# Nanobody variants against the sulfurtransferase TusA

The target, TusA: MRDFDLEIDARGLLCPLPVLRLRKRIADLAPGQVACLIADDPAAHVDVPHFCAEAGYTFEGSDDQDDGTAFFVRRG

The starting nanobody, numbered sequentially along its chain: EVQLVESGGGLVQPGRSLTLSCAASGFTVSDNVMGWYRQAPGKQRELVAAIAGGKTWLADSVKGRFTISRDNAKNSIYLQMNSLRPEDTALYYCAAVLKTTNQLYWGQGTQVTVSS

Here is the predicted structure of the unmutated complex.
Amino acid sequence: MRDFDLEIDARGLLCPLPVLRLRKRIADLAPGQVACLIADDPAAHVDVPHFCAEAGYTFEGSDDQDDGTAFFVRRG
Amino acid sequence: EVQLVESGGGLVQPGRSLTLSCAASGFTVSDNVMGWYRQAPGKQRELVAAIAGGKTWLADSVKGRFTISRDNAKNSIYLQMNSLRPEDTALYYCAAVLKTTNQLYWGQGTQVTVSS
């Protein structure tokens, strides 16, 4: 597991809810800190990178796991 | 060089169908995340459909009417749009997220206009 500063559990949520939760929770981090969003919605694979581009954040990739995918986002 | 080229847009009457195509080069569509976005005038770009591996997702507003598919031999994805409504009018974009680089790429878009 990569290093991160905040874990956000969005399993069971469908687009747009995982990204909305990410947007709300990542605002509490300082610039440069990393959120780890855990989602099982396939749309998150596109929706998270798109959110990063729009917000000026950095999408740092994802790691598949048994119950979903962990998406890593660095607050800009 | 990564390229995404959309085609198949046009002007159609409500209730009709269109098929959008997106031909990809510089990467293999089956190995990466692909999707369709749309942007109506004055609105934010919204995700319509996505395909990754063997799984697909469709926005609630288009479920039952739209289908996303992939043709690996042609390195292309498609959006089948049935029962089109005026609110489907938008510029439709093909999108790709490359797993090796985490980079998001866009096509130039193809216009779909649904009007009586």

All structures and binding effects here are computed rather than measured, and they may be mistaken.

## CDR3 and the target's helix and strand

Q: Leu104, in the binder's CDR3, rests against His50 on a target helix. Could Leu104→Val boost binding?

A: No, predicted binding falls sharply. The variant has no reliable bound pose, perhaps because the shorter valine cannot cover the histidine ring.

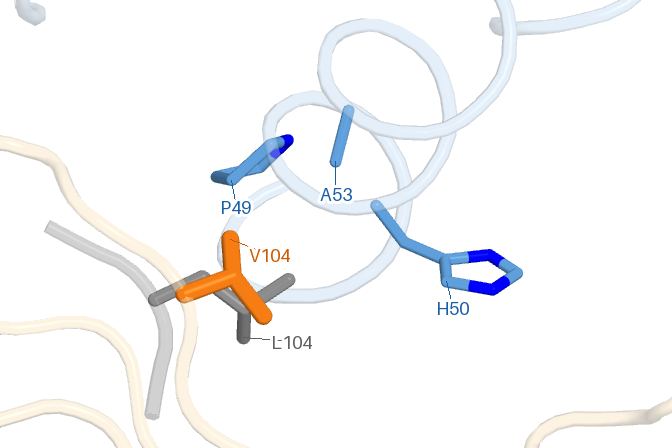
Leu104→Val near target Pro49, His50 and Ala53, with the old side chain gray, the new one orange and target residues blue. Dashes in these pictures mark polar contacts in a single prediction; some don't hold up in repeat predictions, and the text doesn't count them.

Q: Binder Asn102 lies against Phe59 and Gly61 of a target strand and hydrogen-bonds to its backbone at Glu60. Could Asn102→Ser cost the binder some grip?

A: Yes, the modelled grip loosens greatly, and no convincing complex forms. Serine is polar too, but may be too short to reach that backbone.

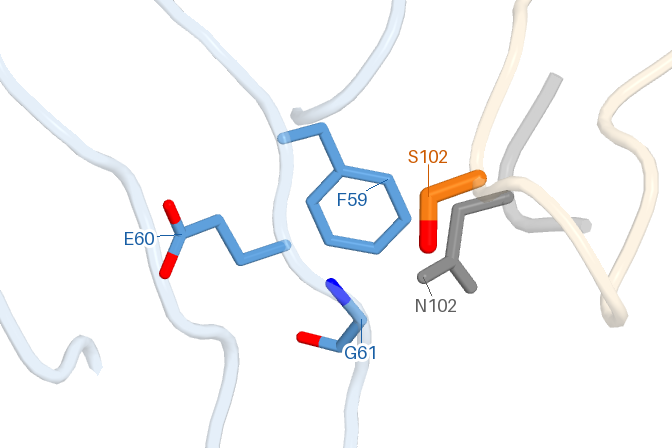
Asn102→Ser beside target Phe59, Glu60 and Gly61.

Q: So if I introduce Asn102→Tyr at the same strand contact, does binding go down?

A: Yes, it is predicted to drop steeply, leaving the binder's placement uncertain. Tyrosine can hydrogen-bond, but its hydroxyl probably sits too far out to stand in for the amide.

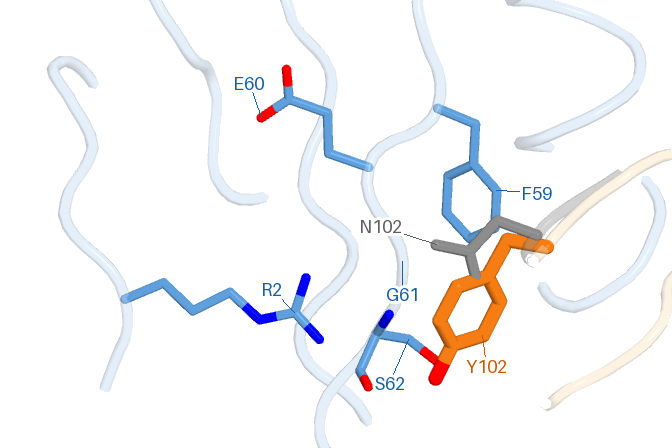
Asn102→Tyr, overlaid on the working design's pose, with target Arg2 and Phe59 through Ser62.

Q: Does Asn102→Phe, which offers that strand a purely nonpolar ring, outperform the working design?

A: No, it underperforms badly in the prediction, again without a dependable pose. Together, these replacements suggest that the site needs both asparagine's size and its hydrogen-bonding amide.

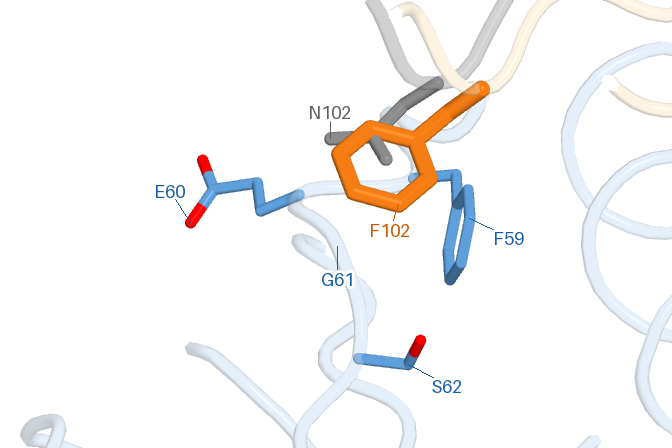
Asn102→Phe beside target Phe59 through Ser62.

## CDR2, CDR3 and the helical face

Q: Trp57, in the binder's CDR2, leans on target Cys15 and Ala43. Might you tell me whether Trp57→Ser makes a weaker binder?

A: Not weaker; it is predicted to be stronger, and becomes the working design. Ser57 hydrogen-bonds to target Asp41 and touches Pro42 and Ala43. Binder Ala50 now meets target Ala43, binder Tyr37 switches its hydrogen bond from target His50 to Asp47, and binder Leu47 leaves target Val46. A small hydroxyl-bearing residue plausibly suits the aspartate while letting the helix settle closer.

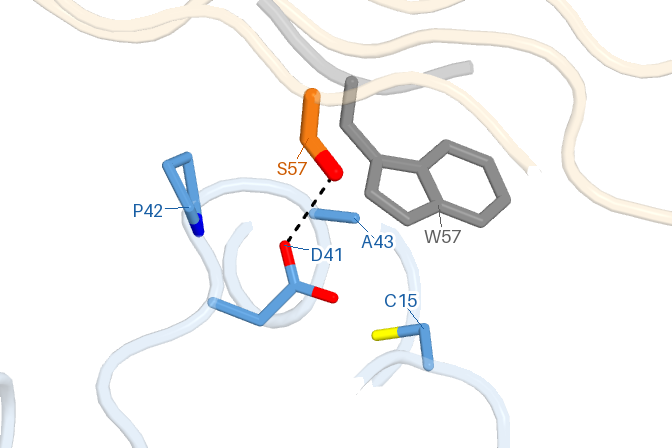
Trp57→Ser with target Cys15, Asp41, Pro42 and Ala43.

Q: With Ser57 in place, could Leu104→Phe, at the binder's contact with target His50, boost binding?

A: Yes, the prediction improves, and the replacement is kept. Phe104 spans target Pro49, His50 and Ala53. In the binder's framework, Arg45 gains a salt bridge to target Glu54, and Leu47 meets target Val46 and Asp47. The order of valine, leucine and phenylalanine suggests that this patch rewards broader nonpolar coverage.

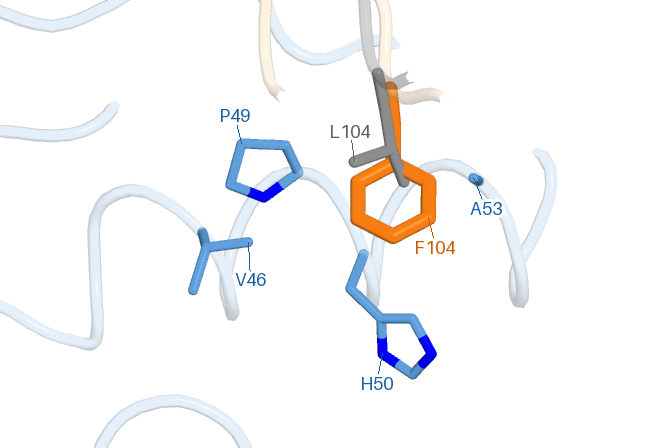
Leu104→Phe with target Val46, Pro49, His50 and Ala53.

Q: Binder Ala50, in CDR2, sits against target Ala43. Could Ala50→Phe cost some grip?

A: Yes, the computed grip loosens severely. The ring reaches target Pro42, Ala43 and Val46, but binder Val33 loses target His45 and Val46, and binder Leu47 loses target Asp47. The added bulk seems to wedge neighbouring contacts apart.

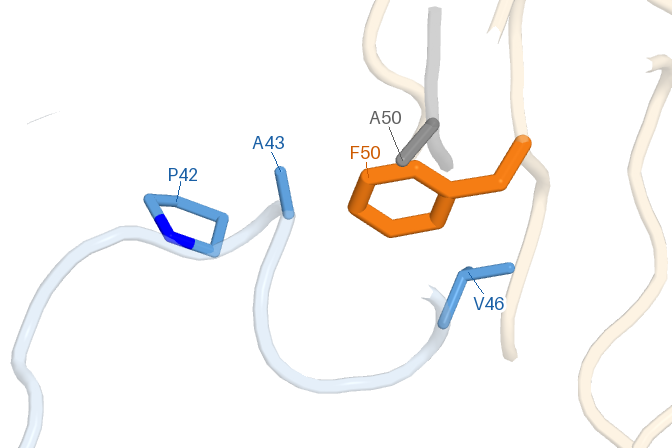
Ala50→Phe with target Pro42, Ala43 and Val46.

Q: So if I introduce Ala50→Trp opposite target Ala43, does binding go down?

A: Yes, predicted binding plunges, and no trustworthy pose emerges. As with phenylalanine, the space probably fits a methyl group much better than a ring.

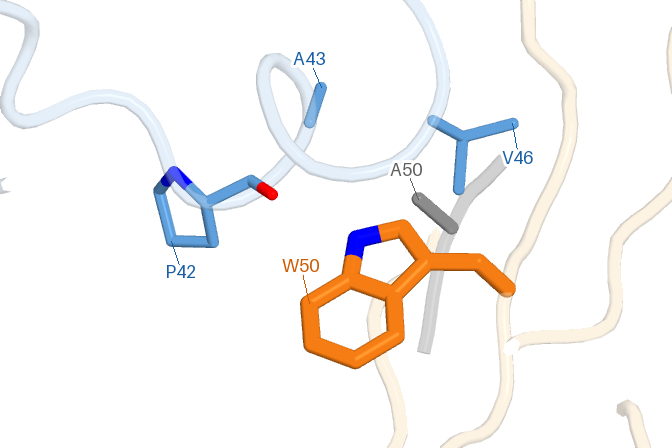
Ala50→Trp with target Pro42, Ala43 and Val46.

Q: Binder Ser57 hydrogen-bonds to target Asp41 and touches Ala43. Does Ser57→Ile outperform the working design?

A: No, it is predicted to underperform by a wide margin. Ile57 touches target Pro42 and Ala43 but has no hydroxyl for Asp41. Binder Tyr37 gains contact with target Val46, while binder Val33, Ala50 and Lys55 each lose a contact on the helix. Branching near the backbone may compound the loss of the hydrogen bond by displacing the target.

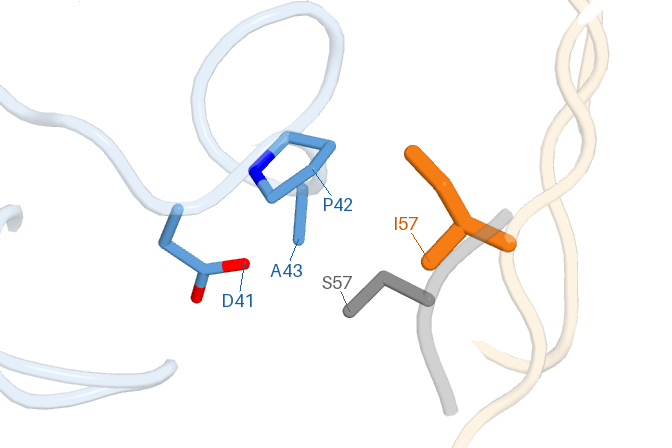
Ser57→Ile with target Asp41, Pro42 and Ala43.

Q: Binder Ala95, at the base of CDR3, only grazes target Val46. I wonder, does Ala95→Leu make a weaker binder?

A: Yes, a far weaker one in the model, with no credible docking. So slight a contact hardly explains this, though leucine may crowd the binder's own side chains.

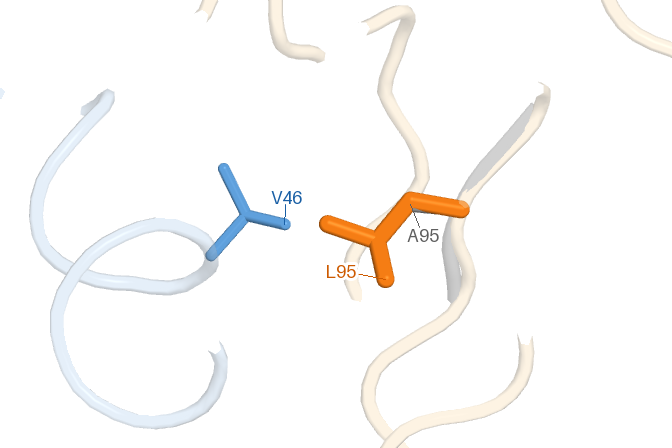
Ala95→Leu, overlaid on the working design's pose, with target Val46.

## The CDR loops in and around the site

Q: Binder Gly54, in CDR2, has no lasting contact with the target. Could Gly54→Lys boost binding?

A: No, binding is expected to stay level, so glycine remains. The lysine finds no regular partner either and presumably faces solvent.

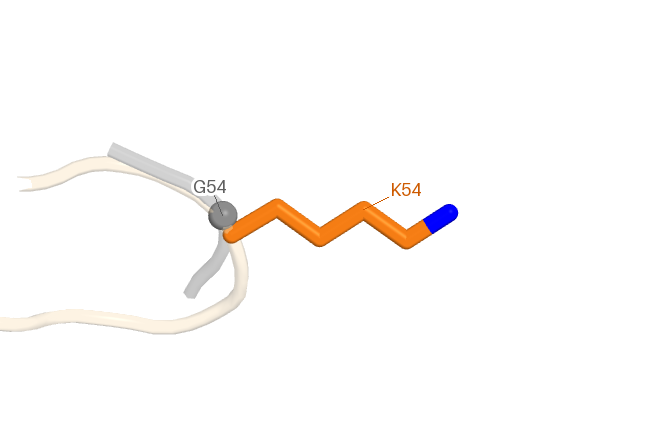
Gly54→Lys, with no target residue near enough to draw.

Q: Binder Thr100, in CDR3, also lacks a consistent target contact. Could Thr100→Ser cost some grip?

A: No, the predicted grip stays about as before, and threonine is retained. Serine is equally unengaged, so the missing methyl group probably contributes little.

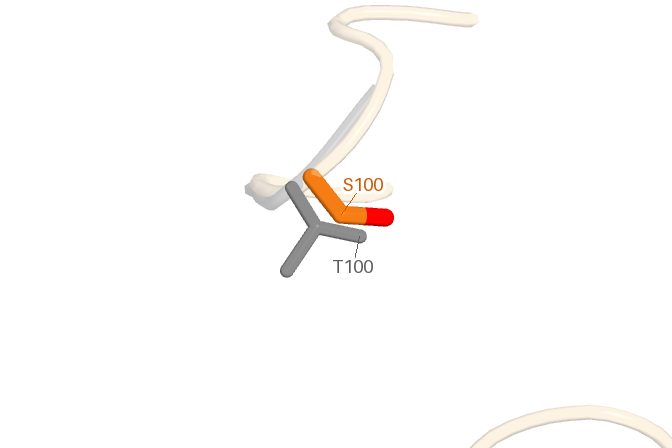
Thr100→Ser, with no target residue near enough to draw.

Q: So if I introduce Ser57→Tyr, replacing the binder's partner for target Asp41 and Ala43, does binding go down?

A: Yes, it drops in the prediction. Tyr57 touches target Cys15 and Ala43, as tryptophan does, and lacks the Asp41 bond. Binder Ala50 loses target Ala43 and binder Val97 loses target Val46, suggesting that the ring holds the helix away.

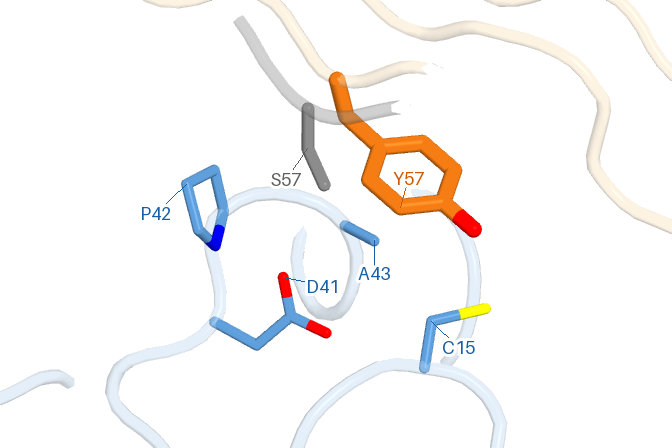
Ser57→Tyr with target Cys15, Asp41, Pro42 and Ala43.

Q: Binder Ala52, in CDR2, just brushes target His45. Does Ala52→Val outperform the working design?

A: Yes, it is predicted to bind better and is carried forward. Val52 now rests properly against target His45, its extra methyl groups probably filling a small gap.

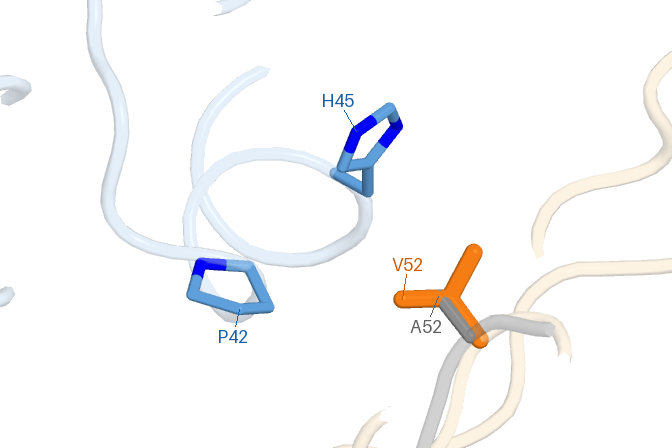
Ala52→Val with target Pro42 and His45.

Q: With Val52 present, binder Ser57 still engages target Asp41 and Ala43. Might you tell me whether Ser57→Tyr weakens binding in this setting?

A: Yes, the modelled binder is weaker. Tyrosine again trades target Asp41 for Cys15, while binder Leu47 loses target Cys15 and Asp47, and binder Ala50 loses target Ala43. Valine apparently leaves the preference for serine intact.

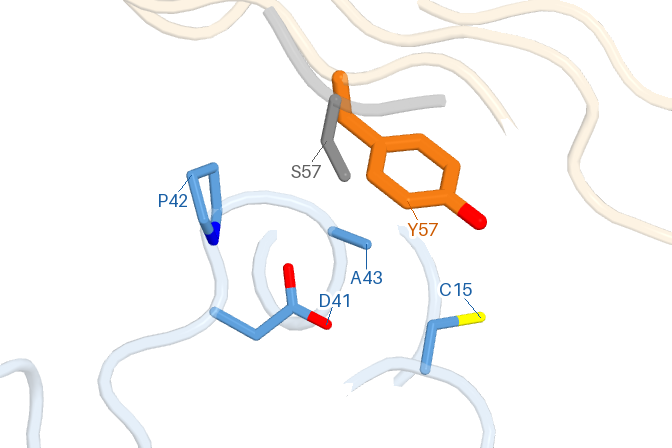
Ser57→Tyr with target Cys15, Asp41, Pro42 and Ala43.

Q: Binder Lys55, in CDR2, lies along target Pro42. Could Lys55→Arg boost binding?

A: No, predicted binding stays level, and lysine stays too. Arginine makes the same contact, so either long side chain seems able to cover the proline.

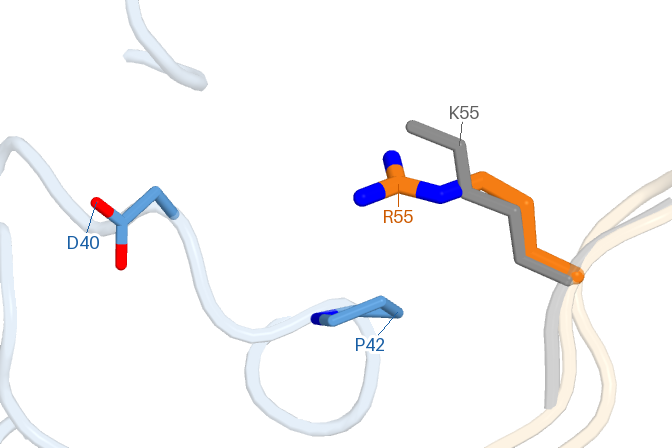
Lys55→Arg with target Asp40 and Pro42.

Q: Binder Val33, in CDR1, touches target His45 and Val46. Could Val33→Pro cost some grip?

A: No, the computed grip tightens, and proline joins the working design. Pro33 keeps only target His45, while target Val46 gains binder Tyr37 and loses binder Leu47 and Val97. These contacts do not explain the gain, although proline might stiffen the loop in a useful shape.

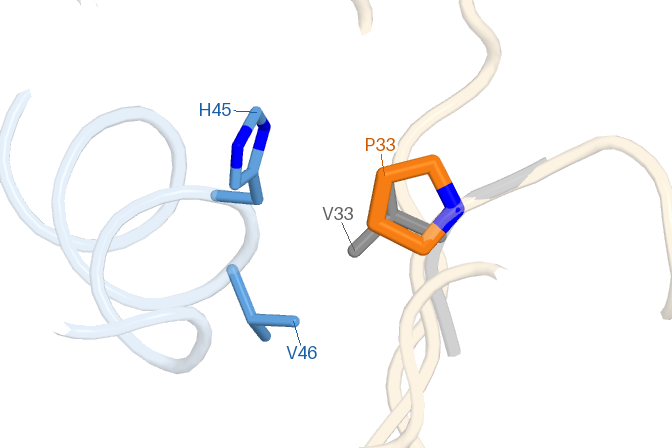
Val33→Pro with target His45 and Val46.

## The whole interface

The best design carries Val33→Pro/Ala52→Val/Trp57→Ser/Leu104→Phe. It has a confidently modelled interface and is predicted to bind far better than the start.

Its sequence: EVQLVESGGGLVQPGRSLTLSCAASGFTVSDNPMGWYRQAPGKQRELVAAIVGGKTSLADSVKGRFTISRDNAKNSIYLQMNSLRPEDTALYYCAAVLKTTNQFYWGQGTQVTVSS

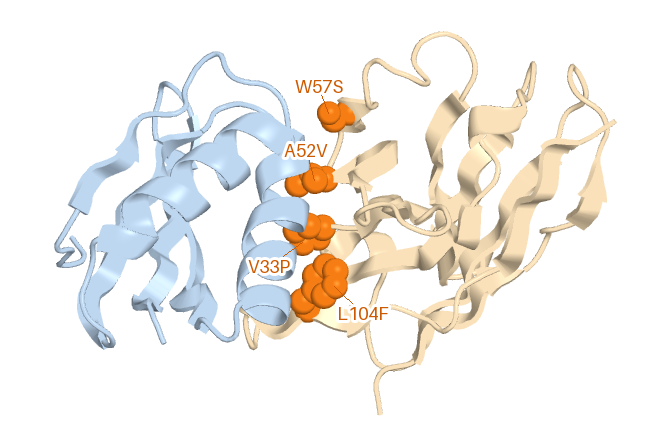
The final complex, with the target pale blue, the binder pale orange and side chains that differ from the start as orange spheres.

The predictions favor a binder that fits closely along TusA's helical face. An aromatic ring at binder position 104 covers target Pro49, His50 and Ala53, while compact proline and valine at binder positions 33 and 52 meet target His45. Lysine and arginine serve alike at binder position 55, over target Pro42. At either flank, the preference is polar: serine at binder position 57 for target Asp41, and asparagine at 102 beside the target strand around Phe59.

The modelled framework contributes too, although no variant tests it directly. Binder Tyr37 hydrogen-bonds to target Asp47, binder Arg45 pairs with target Glu54, and binder Leu47 covers target Cys15, Ala43 and Asp47.

In the binder, the predictions argue against rings at position 50, leucine at 95, bulky or branched residues at 57, shortening 104 to valine, and exchanging Asn102 for serine or an aromatic. Added size appears to help where it fills a gap and to hurt where the surfaces already meet.